# Tuning a nanobody against a phosphopantetheine attachment site

A lone tryptophan sits on a loop of the target, a phosphopantetheine attachment site from Amycolatopsis, in a surface that mixes hydrophobic and charged side chains. Every structure here, and every gain, loss or tie, is computed rather than measured.

Target: MSEKTAVTPAELRAFVVDHVARTTGLPAGEVDPAQPISALGVDSVHAIDLVVACERFLGRPVPDDLLWRALSIDAMVEQLTGGQG

Starting nanobody: EVQLVESGGGLVQAGGSLRLSCAASGFLLSNNNNYWYRQAPGKEREWVAAIFPGGVTSYADSVKGRFTISRDNSKNTVYLQMNSLKPEDTAVYYCNVRDYYGGPYFNSYWGQGTQVTVSS

Predicted complex (target, then binder):
């Protein structure tokens, strides 16, 4: 039996889109995962809340410098599922 | 000043148990994500276990069922109970705490590490 419980890129993307939609008041379909999260209306406080939520969703830590990279949702997903932790 | 102090490491035979402690000062562990990591010689540091506000826990696949993370909020201390130890668990174990709201960027705090050596 595989104990692989890792969150997939698609699962993490859906989680982040939903979180951003709730934070900004946008419908989920209007959250463009290719845009920088700041362009979607996520300020620095809400960006920190997103990082905390991502760590809890993944059940593991994320890189300390994730937010300094001014990443889009797509970039965050790639970094967190395909990059170094 | 934030300080994390690990203790409880040592030499143990395979199949044995150890309990690590991480005592914190300068901030409250209960409000933050608390992690244990380990680093074996010549290898990259790897995440081992997490405890979150509210007491939710998570574990790396390699330690599930053998290790248990817990927190005593009255002592501001996080523990790692390690059972059924294997030689592959040999590493320096580090306590890590993320302080997300202490400034314009969150801070990551580390202890000095405690050595765990598992002999076969």
């Amino acid at each position: 039996m595989s104990e692989k419980t890792a969150v997939t890129p698609a699962e993490l993307r859906a989680f982040v889109v939903d979180h951003v939609a709730r934070t900004t008041g946008l419908p989920a379909g209007e959250v463009d995962p290719a845009q920088p999260i700041s362009a979607l209306g996520v300020d620095s406080v809400h960006a920190i809340d997103l990082v905390v939520a991502c760590e809890r969703f993944l059940g593991r830590p994320v890189p300390d410098d994730l937010l300094w990279r001014a990443l889009s949702i797509d970039a965050m997903v790639e970094q967190l599922t395909g990059g170094q932790g | 000043e934030v300080q994390l102090v690990e203790s409880g490491g040592g030499l143990v035979q395979a199949g044995g148990s150890l309990r690590l402690s991480c005592a914190a000062s300068g901030f409250l562990l209960s409000n933050n994500n608390n992690y244990w990591y380990r680093q074996a010689p010549g290898k990259e540091r790897e995440w081992v276990a997490a405890i979150f506000p509210g007491g939710v826990t998570s574990y790396a696949d390699s330690v599930k069922g053998r290790f248990t993370i817990s927190r005593d909020n009255s002592k501001n201390t996080v523990y790692l109970q390690m059972n059924s130890l294997k030689p592959e668990d040999t590493a320096v174990y580090y306590c890590n705490v993320r302080d997300y709201y202490g400034g314009p960027y969150f801070n990551s705090y580390w202890g000095q590490g405690t050595q765990v050596t598992v002999s076969s």

Numbering is sequential along each chain, not by antibody convention. Initially, the binder's Asn33, Tyr35, Arg98 and Tyr100 converge on target Glu55, while its framework residues Tyr37 and Trp47 rest on target Pro61. Each mutant is compared with the parent, the best design so far.

## 1. Y35F+G54D+D99W

With Y35F+G54D+D99W, the modelled interface improves greatly, giving a new parent. In CDR1, Phe35 gives up a hydrogen bond to target Glu55 but packs against it, Arg60 and Pro61. In CDR2, Asp54 adds packing and a salt bridge to target Arg56, which binder Val56 now touches too. CDR3 position 99 makes no stable contact either way. The new charge pair plausibly helps, though this mutant does not isolate it.

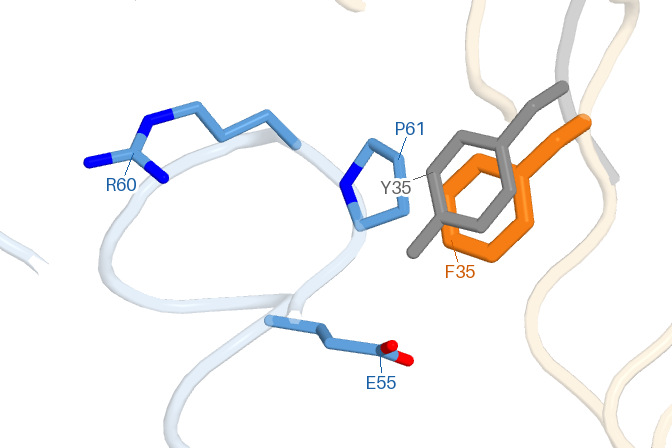
Y35F beside target Glu55, Arg60 and Pro61, with the old side chain gray, the new one orange and target residues blue. Dashes in these pictures mark polar contacts in a single prediction; the discussion ignores those that don't recur across predictions.

## 2. P104L

P104L, in CDR3, leaves predicted affinity about the same, so the parent stays. Proline and leucine both merely graze target Ile48, and binder Phe106 loses contact with target Val51 at no evident cost.

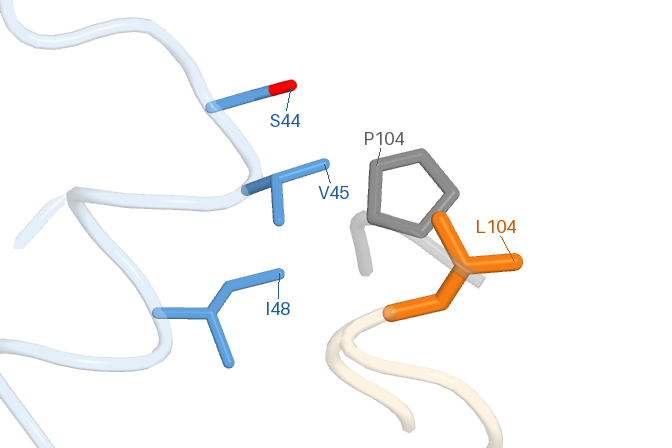
P104L near target Ser44, Val45 and Ile48.

## 3. D54V

D54V is predicted to weaken binding sharply and is dropped. Valine cannot pair with target Arg56, and binder Val56 also loses its hold there. New packing by binder Pro53 apparently cannot replace those interactions.

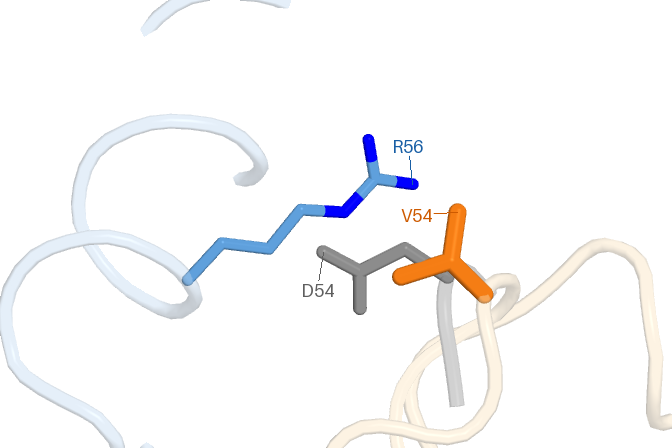
D54V beside target Arg56.

## 4. F52Y+D54N+V56T

The calculation strongly disfavors F52Y+D54N+V56T and finds no reliable pose. In the parent, all three CDR2 residues lie against target Arg56. Removing the charge while adding hydroxyls may spoil that patch, but the effects cannot be separated.

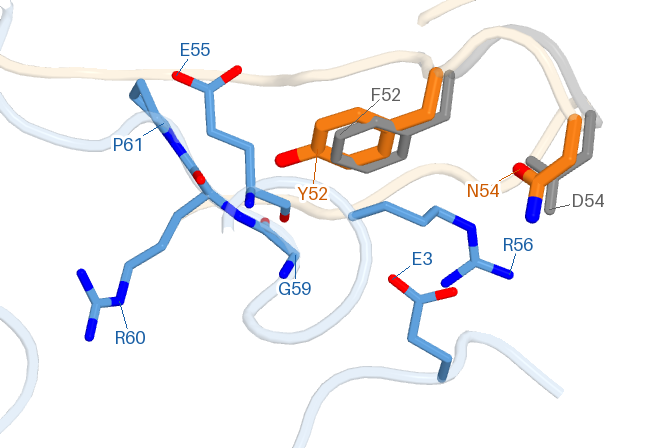
F52Y+D54N laid onto the parent's pose, near target Glu55, Arg56 and Gly59.

## 5. N33K+Y100Q+F106G

Predicted affinity is far lower for N33K+Y100Q+F106G, whose placement is uncertain. The parent's Asn33 and Tyr100 hydrogen-bond to target Glu55, and its Phe106 covers target Val51 and Asp64. Disturbing them together may remove too much support.

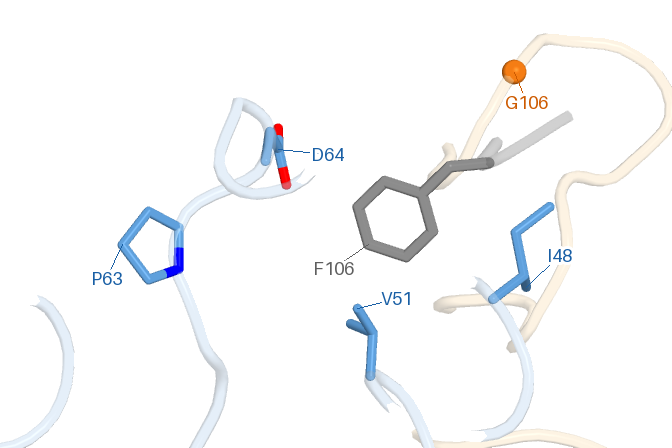
F106G overlaid on the parent's pose, near target Ile48, Val51 and Asp64.

## 6. F52M+D54L+F106Y

F52M+D54L+F106Y is heavily disfavored by the calculation, with no dependable pose to inspect. Leucine, like valine, cannot form the salt bridge to target Arg56, although changing the two phenylalanines may also contribute.

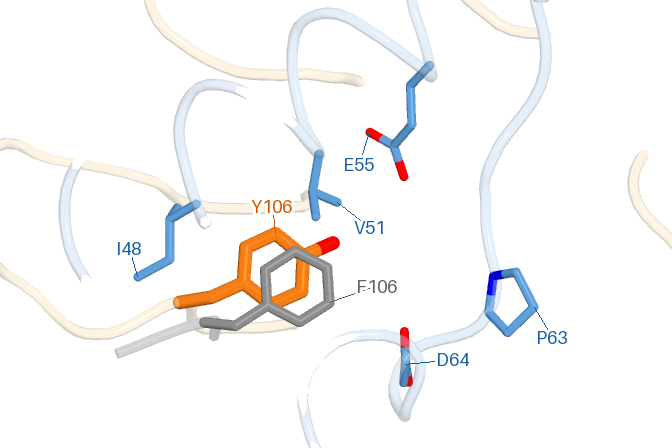
F106Y placed on the parent's pose, near target Val51, Pro63 and Asp64.

## 7. Y100F

Y100F is essentially neutral in the calculation and is not kept. The CDR3 ring still meets target Ile48 but loses Val52 and the hydrogen bond to Glu55, suggesting that those contacts are dispensable.

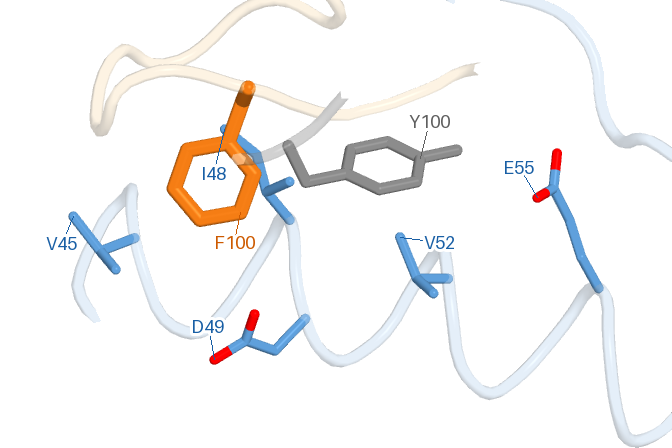
Y100F near target Ile48, Val52 and Glu55.

## 8. D54E

With D54E, the modelled interface deteriorates markedly. Glutamate keeps the salt bridge to target Arg56, yet neither it nor binder Val56 packs there. Charge alone seems insufficient: the shorter aspartate probably permits a closer fit.

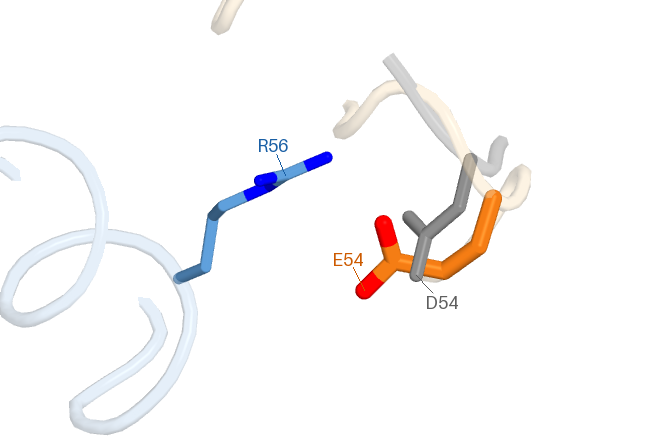
D54E beside target Arg56.

## 9. Y100P+P104L+Y105F

Y100P+P104L+Y105F is predicted to strengthen binding and becomes the parent. Pro100 abandons the tyrosine's contacts with target Ile48, Val52 and Glu55. Binder Leu104 has no lasting contact, and position 105 still only brushes target Ile48. The contacts do not explain the gain; moving a proline may reshape CDR3.

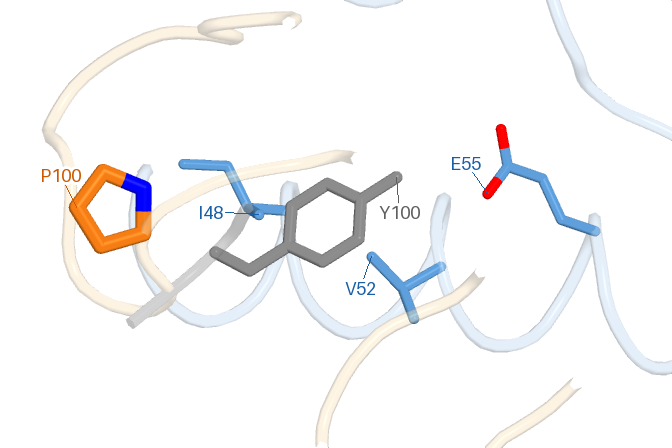
Y100P near target Ile48, Val52 and Glu55.

## 10. A50L+Y101F+F105R

A50L+Y101F+F105R lowers predicted affinity. In CDR2, the larger Leu50 reaches target Arg60, while binder Phe35 loses that residue and binder Phe52 loses target Gly59. The mutated CDR3 positions remain peripheral, so crowding by leucine is one possible cause.

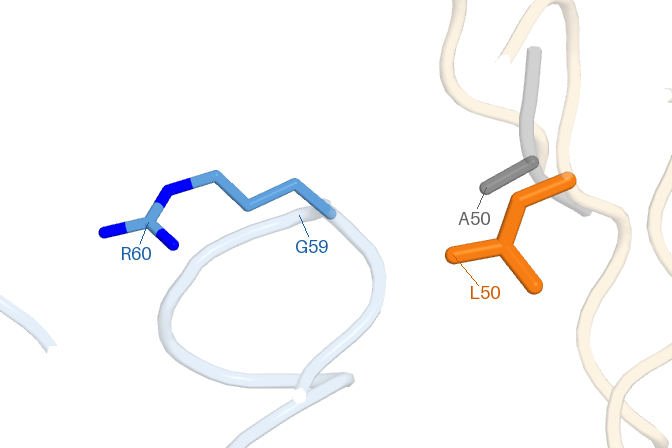
A50L beside target Gly59 and Arg60.

## 11. F106N

The calculation favors F106N, which is carried forward. The ring's contacts with target Ile48, Val51 and Asp64 vanish, and asparagine makes no stable replacements. However, the pose shifts: binder Arg98 reaches target Val51, while binder Leu104 packs against target Leu67 and hydrogen-bonds through its backbone to target Trp68. Removing a bulky group apparently lets its neighbors settle better.

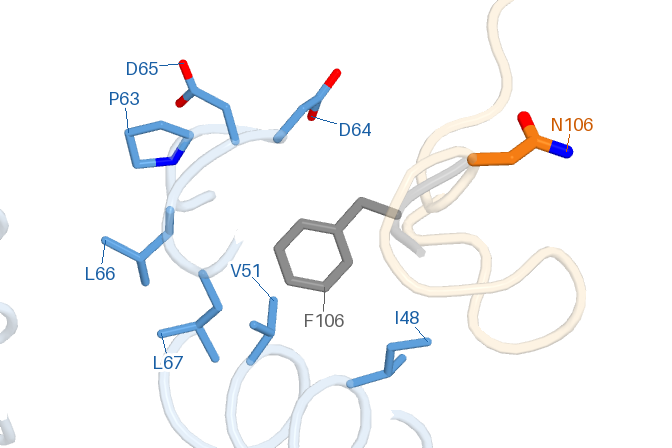
F106N near target Ile48, Val51, Asp64 and Leu67.

## 12. F52K+D54Y+L104K

For F52K+D54Y+L104K, predicted binding is much weaker, and no trustworthy pose emerges. Lysines replace hydrophobic residues that lay against target Arg56 and Leu67, and the arginine loses its acidic partner. Repulsion and lost packing are both plausible.

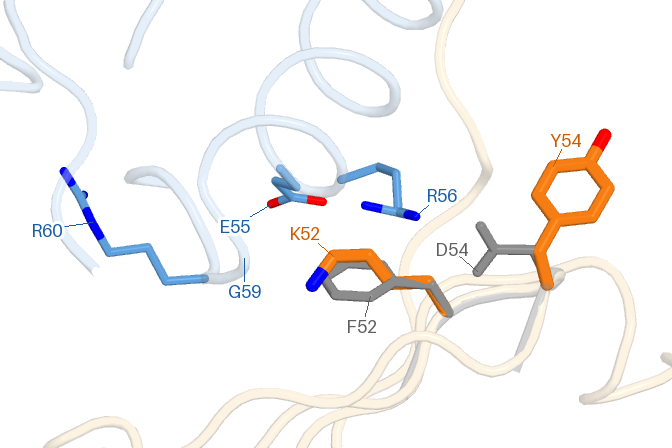
F52K+D54Y laid onto the parent's pose, near target Glu55, Arg56 and Gly59.

## 13. R98S

R98S makes the modelled interface deteriorate severely. The CDR3 arginine forms salt bridges to target Glu55 and Asp64 and a hydrogen bond to the Val62 backbone; short, neutral serine only hydrogen-bonds to Glu55. The binder shifts and loses contacts with target Leu67 and Trp68, suggesting that arginine anchors the loop.

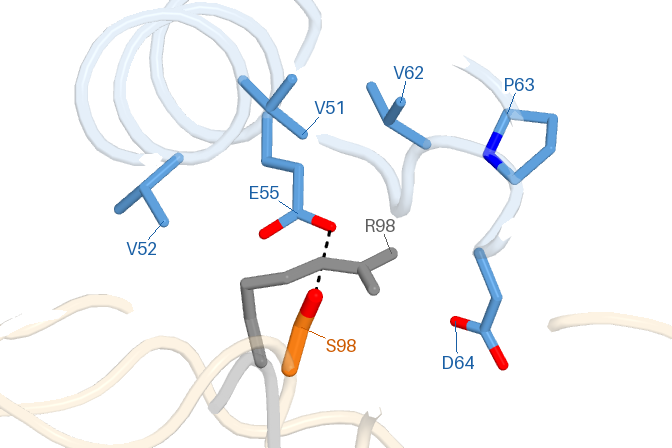
R98S among target Glu55, Val62 and Asp64.

## 14. F35W+D54E+L104F

Predicted affinity falls steeply with F35W+D54E+L104F. In a shifted pose, Trp35 keeps the phenylalanine's partners, but Glu54 touches target Arg56 without a salt bridge, and Phe104 loses target Leu67 and Trp68. D54E was already costly alone, so the tryptophan need not be to blame.

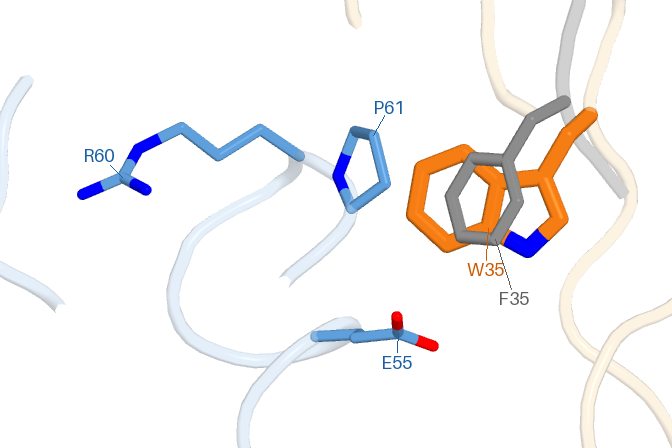
F35W beside target Glu55, Arg60 and Pro61.

## 15. F35I+F52T+V56W

F35I+F52T+V56W is strongly disfavored by the calculation, which cannot place the binder reliably. Smaller, branched residues replace the rings lying over target Glu55 and the following loop, perhaps leaving gaps, while tryptophan may crowd target Arg56.

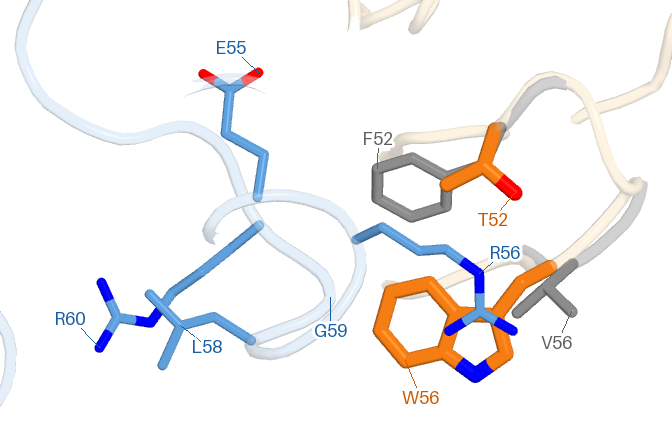
F52T+V56W overlaid on the parent's pose, near target Glu55, Arg56 and Gly59.

## 16. F35V+V56D+L104M

F35V+V56D+L104M is predicted to weaken binding greatly. Val35 retains target Pro61 but loses Glu55 and Arg60. Binder Asp56 gains a salt bridge to target Arg56 as binder Asp54 stops packing there. Met104 touches target Ser44 and Leu67 but lacks the bond to Trp68. An extra charge pair seemingly cannot offset these losses.

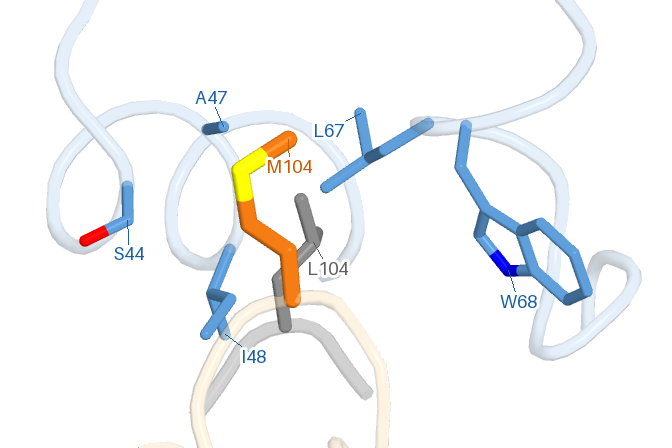
L104M near target Ser44, Leu67 and Trp68.

## 17. S58P+G103D+S108D

The modelled interface deteriorates with S58P+G103D+S108D, despite new packing by binder Trp99 on target Ile48, Val51 and Val52. In CDR2, Pro58 loses serine's hydrogen bond to the target Gly59 backbone. In CDR3, position 103 stays marginal, while Asp108 trades a hydrogen bond to target Asp64 for probable charge repulsion.

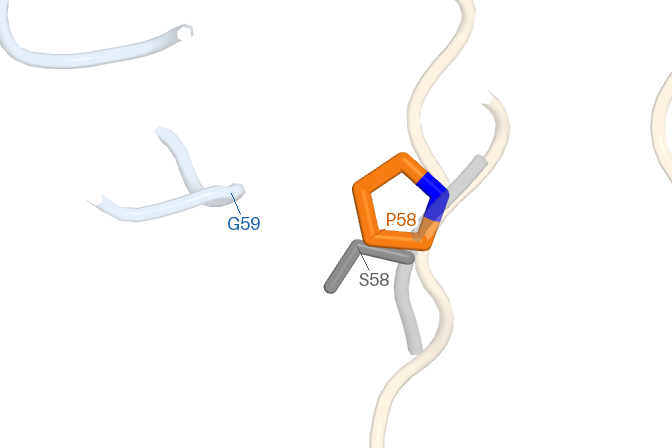
S58P beside target Gly59.

## 18. D54S+R98K+F105N

D54S+R98K+F105N has far lower predicted affinity and no convincing pose. Serine removes the charge facing target Arg56, and asparagine removes the ring against target Trp68. Lysine stays positive but may not reproduce arginine's spread of hydrogen bonds.

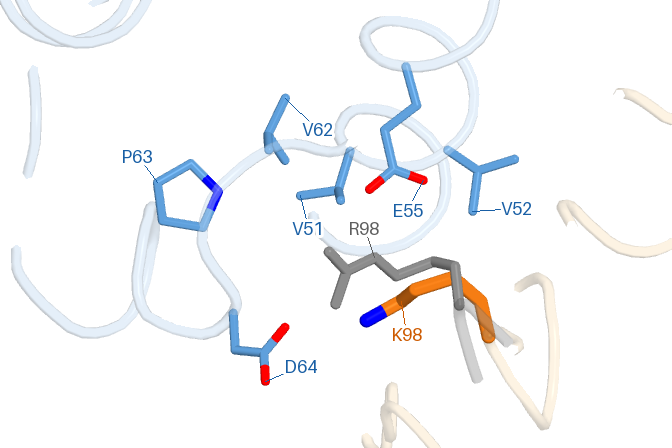
R98K placed on the parent's pose, among target Glu55, Val62 and Asp64.

## What this target wants

The best design is mutant 11, carrying Y35F+G54D+D99W+Y100P+P104L+Y105F+F106N. Its interface is confidently modelled, and its predicted affinity is far higher than at the start.

Final nanobody: EVQLVESGGGLVQAGGSLRLSCAASGFLLSNNNNFWYRQAPGKEREWVAAIFPDGVTSYADSVKGRFTISRDNSKNTVYLQMNSLKPEDTAVYYCNVRWPYGGLFNNSYWGQGTQVTVSS

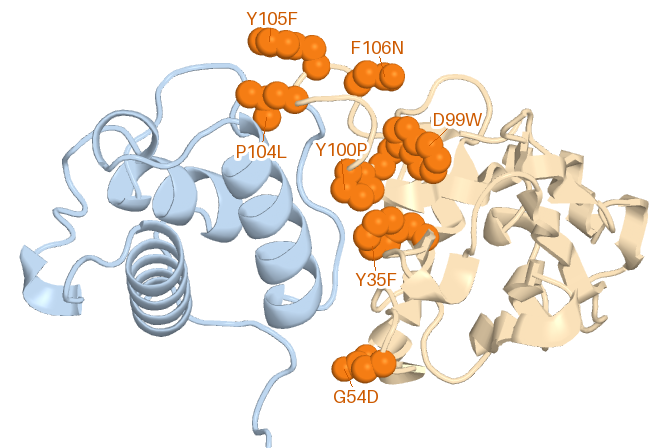
The final complex, with the target pale blue, the binder pale orange and side chains that differ from the start as orange spheres.

The predictions favor two charged anchors on the binder, each supported by single mutations: Arg98 spanning target Glu55 and Asp64, and the short, acidic Asp54 against target Arg56.

Around them, on less direct evidence, they favor aromatic rings at binder positions 35, 37, 47 and 52 over the target's Glu55 to Pro61 stretch, with compact Val56 alongside. Small polar residues at binder positions 33, 58, 107 and 108 supply hydrogen bonds. In CDR3, hydrophobic Leu104 and Phe105 meet target Leu67 and Trp68, and asparagine is preferred to phenylalanine at binder position 106.

The calculations argue against lengthening or neutralizing the binder's Asp54 and against shortening its Arg98. More tentatively, they disfavor shrinking its rings at 35 and 52, adding bulk at 50, or placing an acid beside target Asp64.